A phenylalanine sat among the helices of the target surface, with a proline and a leucine close by and charged residues around the rim. The target was a bacterial mobilisation domain-containing protein from Algoriphagus, possibly just one domain of it, and the binder was a helical miniprotein of 93 residues.

Target sequence: MKEKRENLSWVSVRLKPDIFARLKEESRSLGVSLSHLIRMKLSSETVKIIDTKGILNAIDKVVAEQARVNNNINQLAKHANTYRDKISPEIFLNHTIQMAKHLEHRDFMNKFLKQIYQAIK

Starting binder: SRLKEALRRIAEASIRRLLRRAEEEEDPDVAENYRMQAEVLRSVLDELERAESPEEMLRKLERLYEQAAPHAHNDPIAMFVEALEELREEVRR

Modelled complex:
Amino acid sequence: MKEKRENLSWVSVRLKPDIFARLKEESRSLGVSLSHLIRMKLSSETVKIIDTKGILNAIDKVVAEQARVNNNINQLAKHANTYRDKISPEIFLNHTIQMAKHLEHRDFMNKFLKQIYQAIK
Amino acid sequence: SRLKEALRRIAEASIRRLLRRAEEEEDPDVAENYRMQAEVLRSVLDELERAESPEEMLRKLERLYEQAAPHAHNDPIAMFVEALEELREEVRR
């Protein structure tokens, strides 16, 4: 889906010749207009132009979600152990499968957190 | 019966393997998942010992296999699935 908008603002900048040449060659190689390439890079550049507060807020949210996932893991383990003699193997197995799925989620979140820390170094 | 005694030996060997892997595991939550699979296998054995026919045993084992097999990328579940396959093969003899 393309989000083309009326009322685009106009700005004019002068670029050093080597920068302009590289951008022009890249736009040609990719088959897009120079304007399109610049807009894509500025959208990507928003991530690179340090929203440190936003990144730290994202880290806080990931840490909070990790705590909830860890609590769910412990709750599932305690529930299964409490009722193991009173439930069928199928229900008990379902608890262990849900625990495994939560552990996979935890591992994904830990990897994501590491990627965030590497991005702000 | 001889069949039930063979199933007990197979299940108990698998349980020991799962508990050994739990002891080797550095992650305490993954270690707990190994222990939980051993407990599920104990519960399976209890049901197989109460089963009245090999057909009933196979039906129970197939249901558990269908439930666990999609998750066999997880090592504790993979070992549980291997145990189910061994038990199923023994019943079919």
């Amino acid at each position: 889906m393309k989000e083309k908008r009326e009322n685009l603002s106009w700005v004019s900048v002068r670029l050093k010749p080597d920068i302009f040449a590289r951008l022009k060659e890249e736009s040609r190689s990719l088959g897009v207009s120079l304007s399109h390439l610049i807009r894509m890079k500025l959208s990507s550049e928003t991530v690179k132009i340090i929203d440190t507060k936003g990144i730290l807020n994202a880290i806080d949210k990931v840490v909070a979600e990790q705590a909830r996932v860890n609590n769910n893991i412990n709750q599932l383990a305690k529930h299964a152990n409490t009722y193991r003699d009173k439930i069928s193997p199928e229900i008990f197995l379902n608890h262990t499968i849900q625990m495994a799925k939560h552990l996979e989620h935890r591992d994904f979140m830990n990897k994501f957190l590491k990627q965030i820390y590497q991005a702000i170094k | 019966s001889r069949l039930k005694e063979a199933l007990r030996r197979i299940a108990e060997a698998s349980i020991r393997r799962l508990l050994r892997r739990a002891e080797e595991e550095e992650d305490p939550d993954v270690a707990e998942n190994y222990r939980m699979q051993a407990e599920v296998l104990r519960s399976v054995l209890d049901e197989l010992e109460r089963a009245e026919s090999p057909e009933e045993m196979l039906r129970k084992l197939e249901r558990l296999y269908e439930q666990a097999a999609p998750h066999a990328h997880n090592d504790p579940i993979a070992m549980f699935v291997e145990a189910l396959e061994e038990l199923r093969e023994e019943v079919r003899r």

Every structure and every effect on binding described here was predicted by computation, and none was measured.

## Candidate 1

The first replacements were D to N at position 27 and N to H at position 33. D27 had formed a salt bridge with target R106, while N33 grazed target T96, M99, A100 and L103. Computed binding fell sharply, and no reliable complex emerged. Either the lost charge or the bulkier ring could have been responsible.

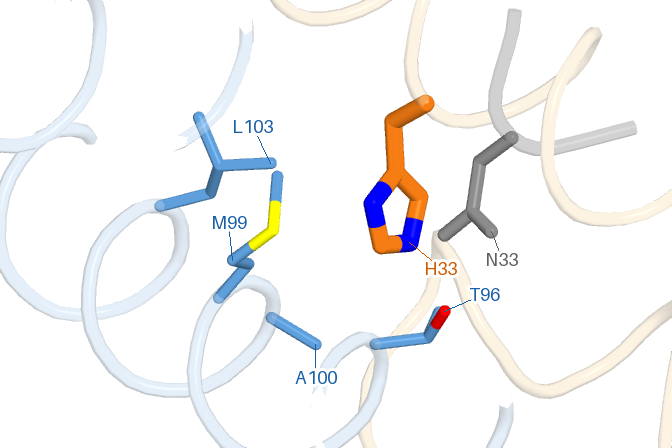
N to H at position 33 near target T96, M99, A100 and L103, with the old side chain gray, the new one orange and the target blue. Throughout, dashed lines are the polar contacts of just the one model drawn; the text counts only contacts that most of the models share.

## Candidate 2

V to L at position 40 lengthened a helix 2 side chain that lay against target F92 and L93. Predicted binding was essentially unchanged. Leucine also reached target P89, but binder S43 lost that contact, and such exchanges may have cancelled out.

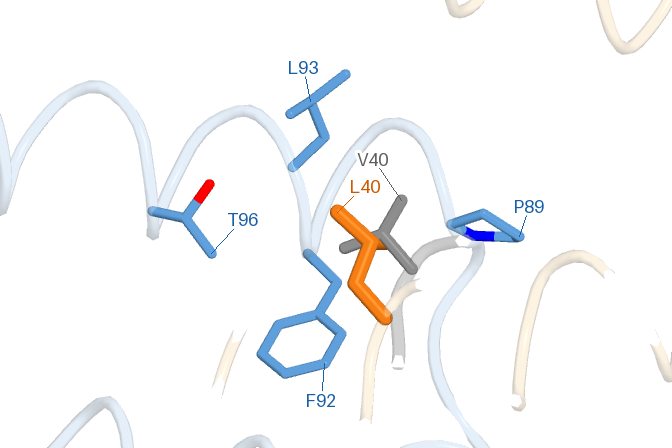
V to L at position 40, with target P89, F92 and L93.

## Candidate 3

E to I at position 39 replaced a glutamate that paired with target R84 and touched F92. The candidate performed about equally in silico. Isoleucine settled against target A80 and N81 instead, suggesting that the salt bridge was dispensable.

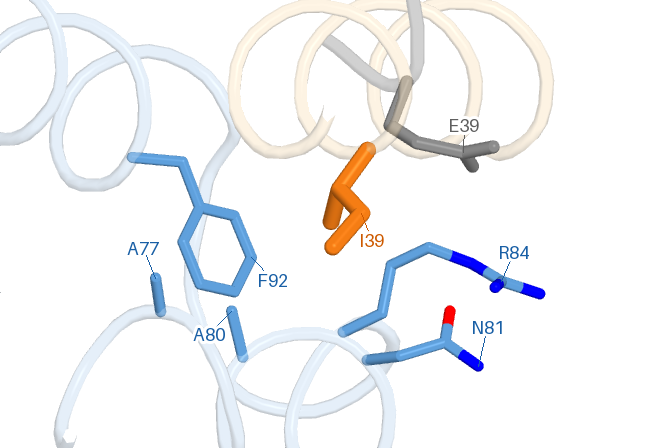
E to I at position 39, with target A80, N81, R84 and F92.

## Candidate 4

Next came M to I at position 36 and Q to W at position 67. M36 had rested on target A77, T96 and M99; Q67, in helix 3, touched target L93 and hydrogen-bonded to the backbone of E90. Predicted binding was much weaker. Isoleucine kept methionine's partners, while tryptophan reached target N94 but lost the hydrogen bond, one possible cause.

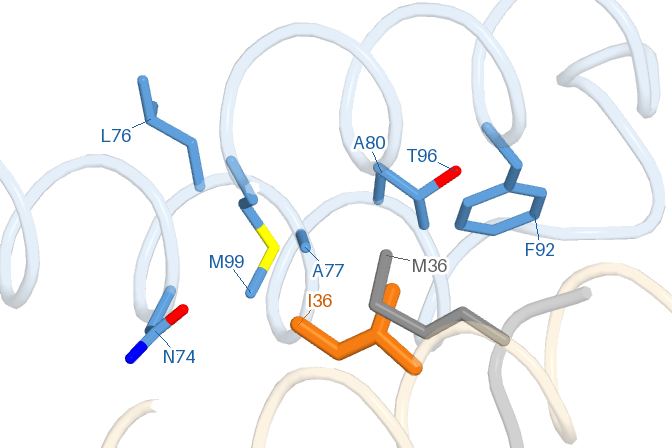
M to I at position 36, with target A77, T96 and M99.

## Candidate 5

Q to H at position 37 accompanied E to Y at position 39. Q37 had hydrogen-bonded to target T96, and E39 met target R84 and F92. This candidate outperformed the starting design in silico, and both replacements were carried forward. Histidine kept the bond and also leaned against T96, while tyrosine contacted target N81, R84 and F92. The rings plausibly covered more surface, although their contributions could not be separated here.

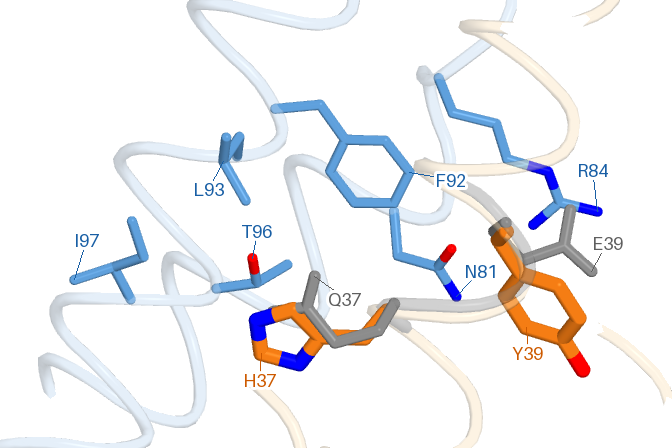
E to Y at position 39 and Q to H at position 37, with target N81, R84, F92 and T96.

## Candidate 6

A to L at position 68 enlarged a helix 3 residue that only brushed target L93 and I97. Computed binding dropped steeply against the best design so far, leaving no dependable model of the complex. There was probably too little room for leucine.

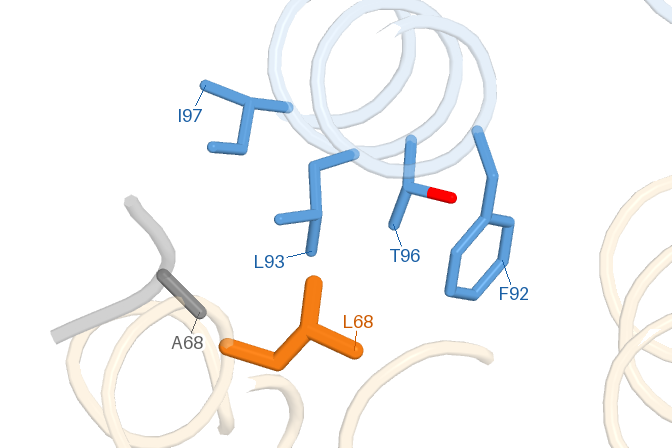
A to L at position 68, with target L93 and I97.

## Candidate 7

The replacements were S to V at position 43 and Q to Y at position 67. S43 had skimmed target P89, and Q67 engaged target E90 and L93. The pair was predicted to bind far more weakly. Valine gained contacts with target R84, P89 and F92, but tyrosine scarcely reached the target. As with tryptophan, losing the bond to E90's backbone may have mattered.

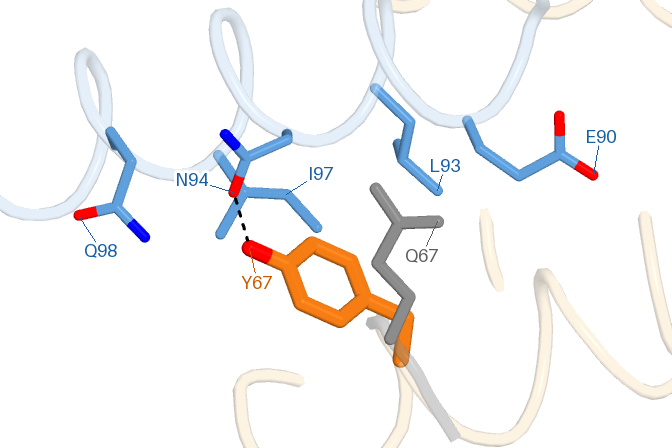
Q to Y at position 67, with target E90, L93 and I97.

## Candidate 8

M to W at position 36 replaced a flexible chain lying across target A77, K78, T96 and M99. The candidate underperformed in silico. Tryptophan added target F92, yet binder N33 lost a hydrogen bond to the backbone of target T96, and binder Y39 lost contact with target R84. The large ring may have displaced its neighbours.

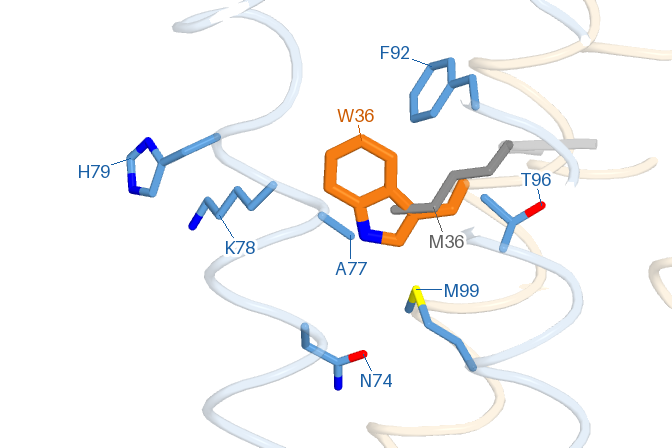
M to W at position 36, with target A77, K78, F92, T96 and M99.

## Candidate 9

H to E at position 37 was combined with L to R at position 64. H37 had bonded to target T96, and L64 covered target P89 and E90. Computed binding went down substantially. Glutamate preserved the T96 contacts, whereas arginine lost P89 and formed no salt bridge with E90. Placing charges beside nonpolar surface was a plausible cost.

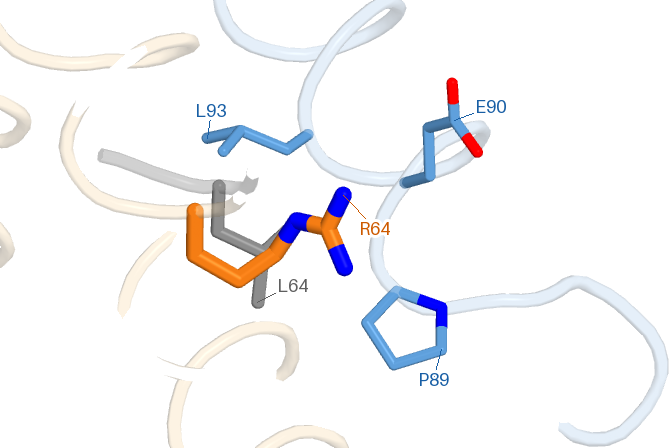
L to R at position 64, with target P89, E90 and L93.

## Candidate 10

V to L at position 40, beside target F92 and L93, was tried again, now with binder H37 and Y39 present. Predicted binding was stronger, and leucine was retained. It again reached target P89, and this time binder M36 gained target F92. The extra nonpolar bulk apparently paid off only with suitable neighbours.

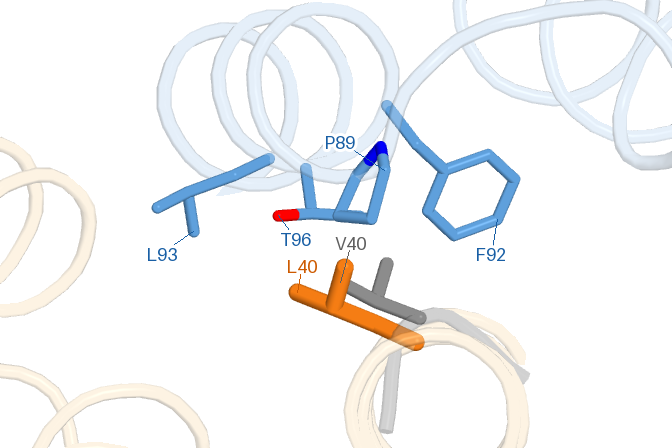
V to L at position 40, with target P89, F92, L93 and T96.

## Candidate 11

This candidate carried M to F at position 36, H to Q at position 37 and Y to E at position 39. On the target, M36 had touched A77, F92, T96 and M99, H37 bonded to T96, and Y39 lay against R84 and F92, hydrogen-bonding to D85 and the R84 backbone. It underperformed heavily in silico. Phenylalanine lost T96, glutamine kept it, and glutamate traded tyrosine's hydrogen bonds for an R84 salt bridge. No single cause could be assigned.

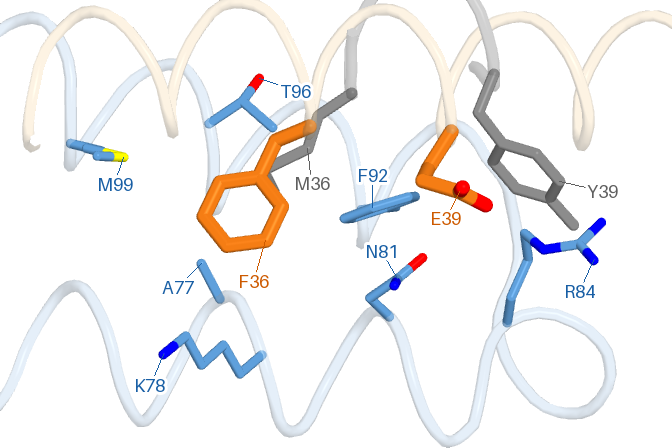
M to F at position 36 and Y to E at position 39, with target A77, R84, F92 and M99.

## Candidate 12

E to Q at position 32 came with S to A at position 43. E32 had hydrogen-bonded to target N81 and touched M99; S43 hardly met target P89. Predicted binding was far weaker. Alanine remained peripheral, while glutamine kept M99 but lost the N81 bond, perhaps because a neutral amide accepts hydrogen bonds less strongly than a carboxylate.

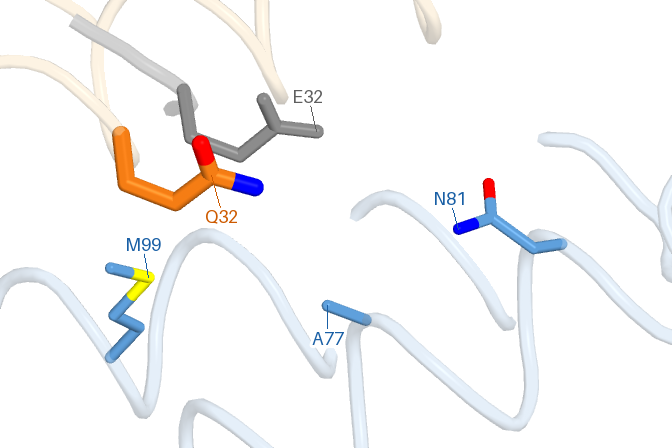
E to Q at position 32, with target A77, N81 and M99.

## Candidate 13

The replacements were D to P at position 27, N to S at position 74 and M to I at position 79. Loop residue D27 had paired with target R106, loop residue N74 grazed target A100 and E104, and M79 in helix 4 had no persistent target contact. Computed binding went up, and all were carried forward. The new side chains made little or no contact, so direct interactions did not explain the gain. Proline might have stiffened its loop, and binder D29 and N33 now reached target L103.

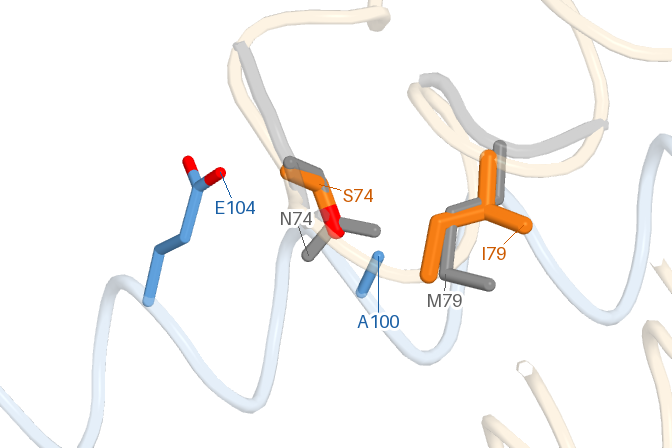
N to S at position 74 and M to I at position 79, with target A100 and E104.

## Candidate 14

E to T at position 32 shortened the residue that hydrogen-bonded to target N81. The candidate was predicted to bind much more weakly. Threonine touched target M99 but, like glutamine, made no bond to N81. This lone replacement supported the inference that glutamate's reach and charge mattered.

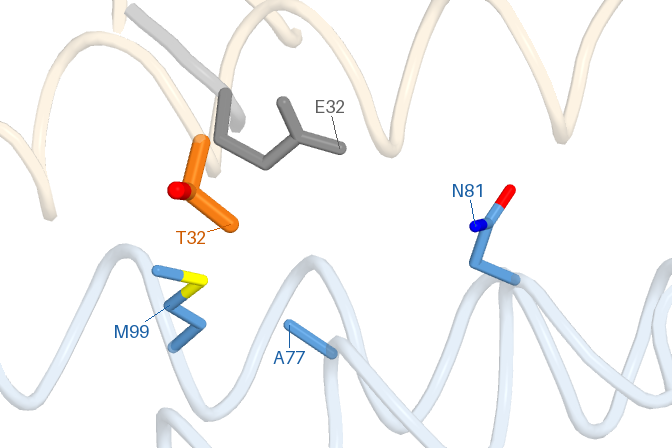
E to T at position 32, with target A77, N81 and M99.

## Candidate 15

L to K at position 40 joined Q to M at position 67 and A to Y at position 68. L40 had covered target P89, F92 and L93, Q67 bonded to target E90, and A68 touched L93. Computed binding collapsed, with no trustworthy arrangement of the complex. A buried charge, a lost hydrogen bond and crowding were all possible causes.

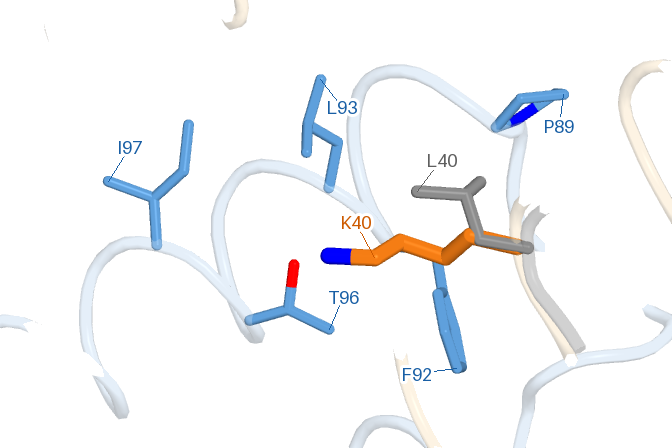
L to K at position 40, laid onto the earlier design's pose, with target P89, F92 and L93.

## Candidate 16

Y to R at position 39 was paired with S to K at position 43. Y39 had engaged target R84, D85 and F92, while S43 brushed target P89. Predicted binding was weaker. Lysine bonded to the backbone of target R84 and I87, and arginine to target N81. However, arginine gave up F92 and D85 and brought positive charge near R84, which may have outweighed those gains.

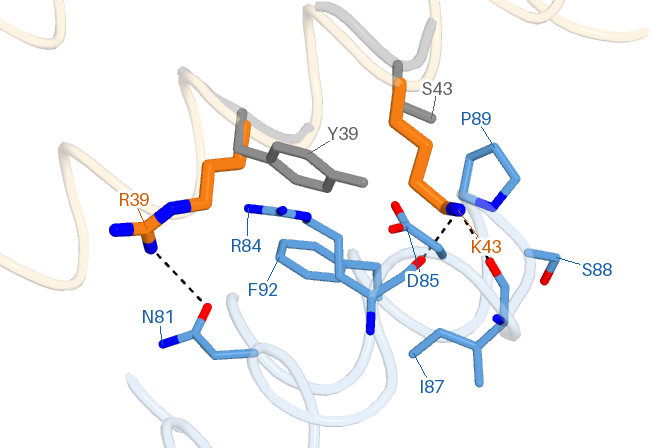
Y to R at position 39 and S to K at position 43, with target N81, R84, I87 and F92.

## Candidate 17

Y to E at position 39 alone restored the starting residue where tyrosine had met target R84, D85 and F92. Computed binding fell markedly. Glutamate regained the R84 salt bridge and still touched F92, but the D85 bond disappeared. Tyrosine's broad ring and hydroxyl apparently served better than a complementary charge.

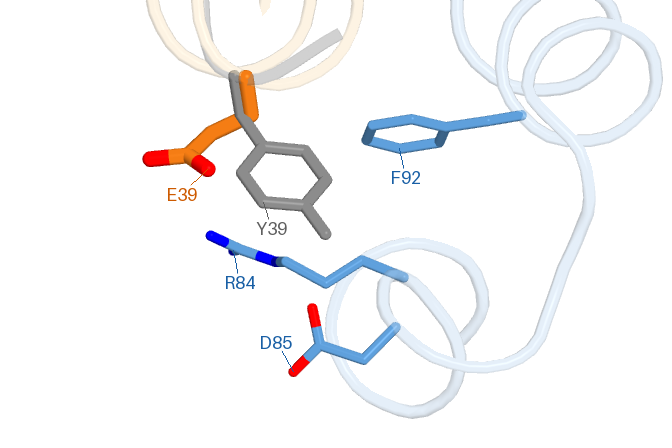
Y to E at position 39, with target R84, D85 and F92.

## The resulting design

Candidate 13 was the best overall, with a confidently modelled interface and much stronger predicted binding than the starting design. Its replacements had left P27, H37, Y39, L40, S74 and I79 in the binder.

Final binder: SRLKEALRRIAEASIRRLLRRAEEEEPPDVAENYRMHAYLLRSVLDELERAESPEEMLRKLERLYEQAAPHAHSDPIAIFVEALEELREEVRR

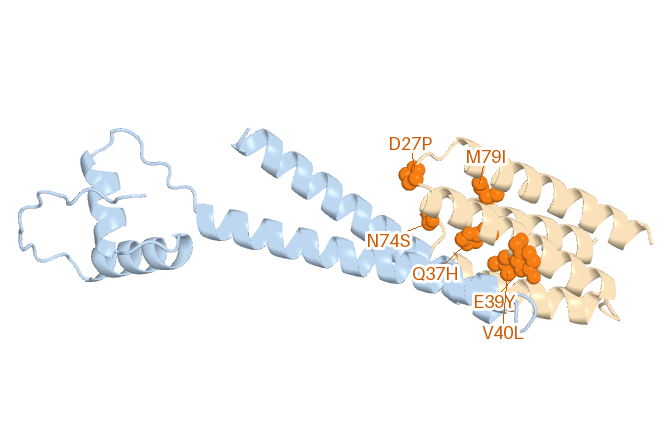
The whole final complex, with the target pale blue, the binder pale orange and the side chains that differ from the start as orange spheres.

The predictions favored nonpolar cover over target P89, F92 and L93, supplied by binder L40 and L64, with a small alanine at position 68. Beside this patch they favored flexible methionine at binder position 36, tyrosine at 39 against target R84 and D85, and glutamate at 32 bonding to target N81. Binder H37 against target T96 and Q67 against the target E90 backbone also belonged to the preferred interface, although neither was tested alone. Salt bridges from binder D29 to target R106 and from binder R63 to target E90 persisted untested.

The predictions argued against enlarging binder positions 36 or 68, giving up glutamate at 32, or putting a charged residue in place of tyrosine 39. Less certainly, they disfavored charges at 40 or 64 and aromatic rings at 67.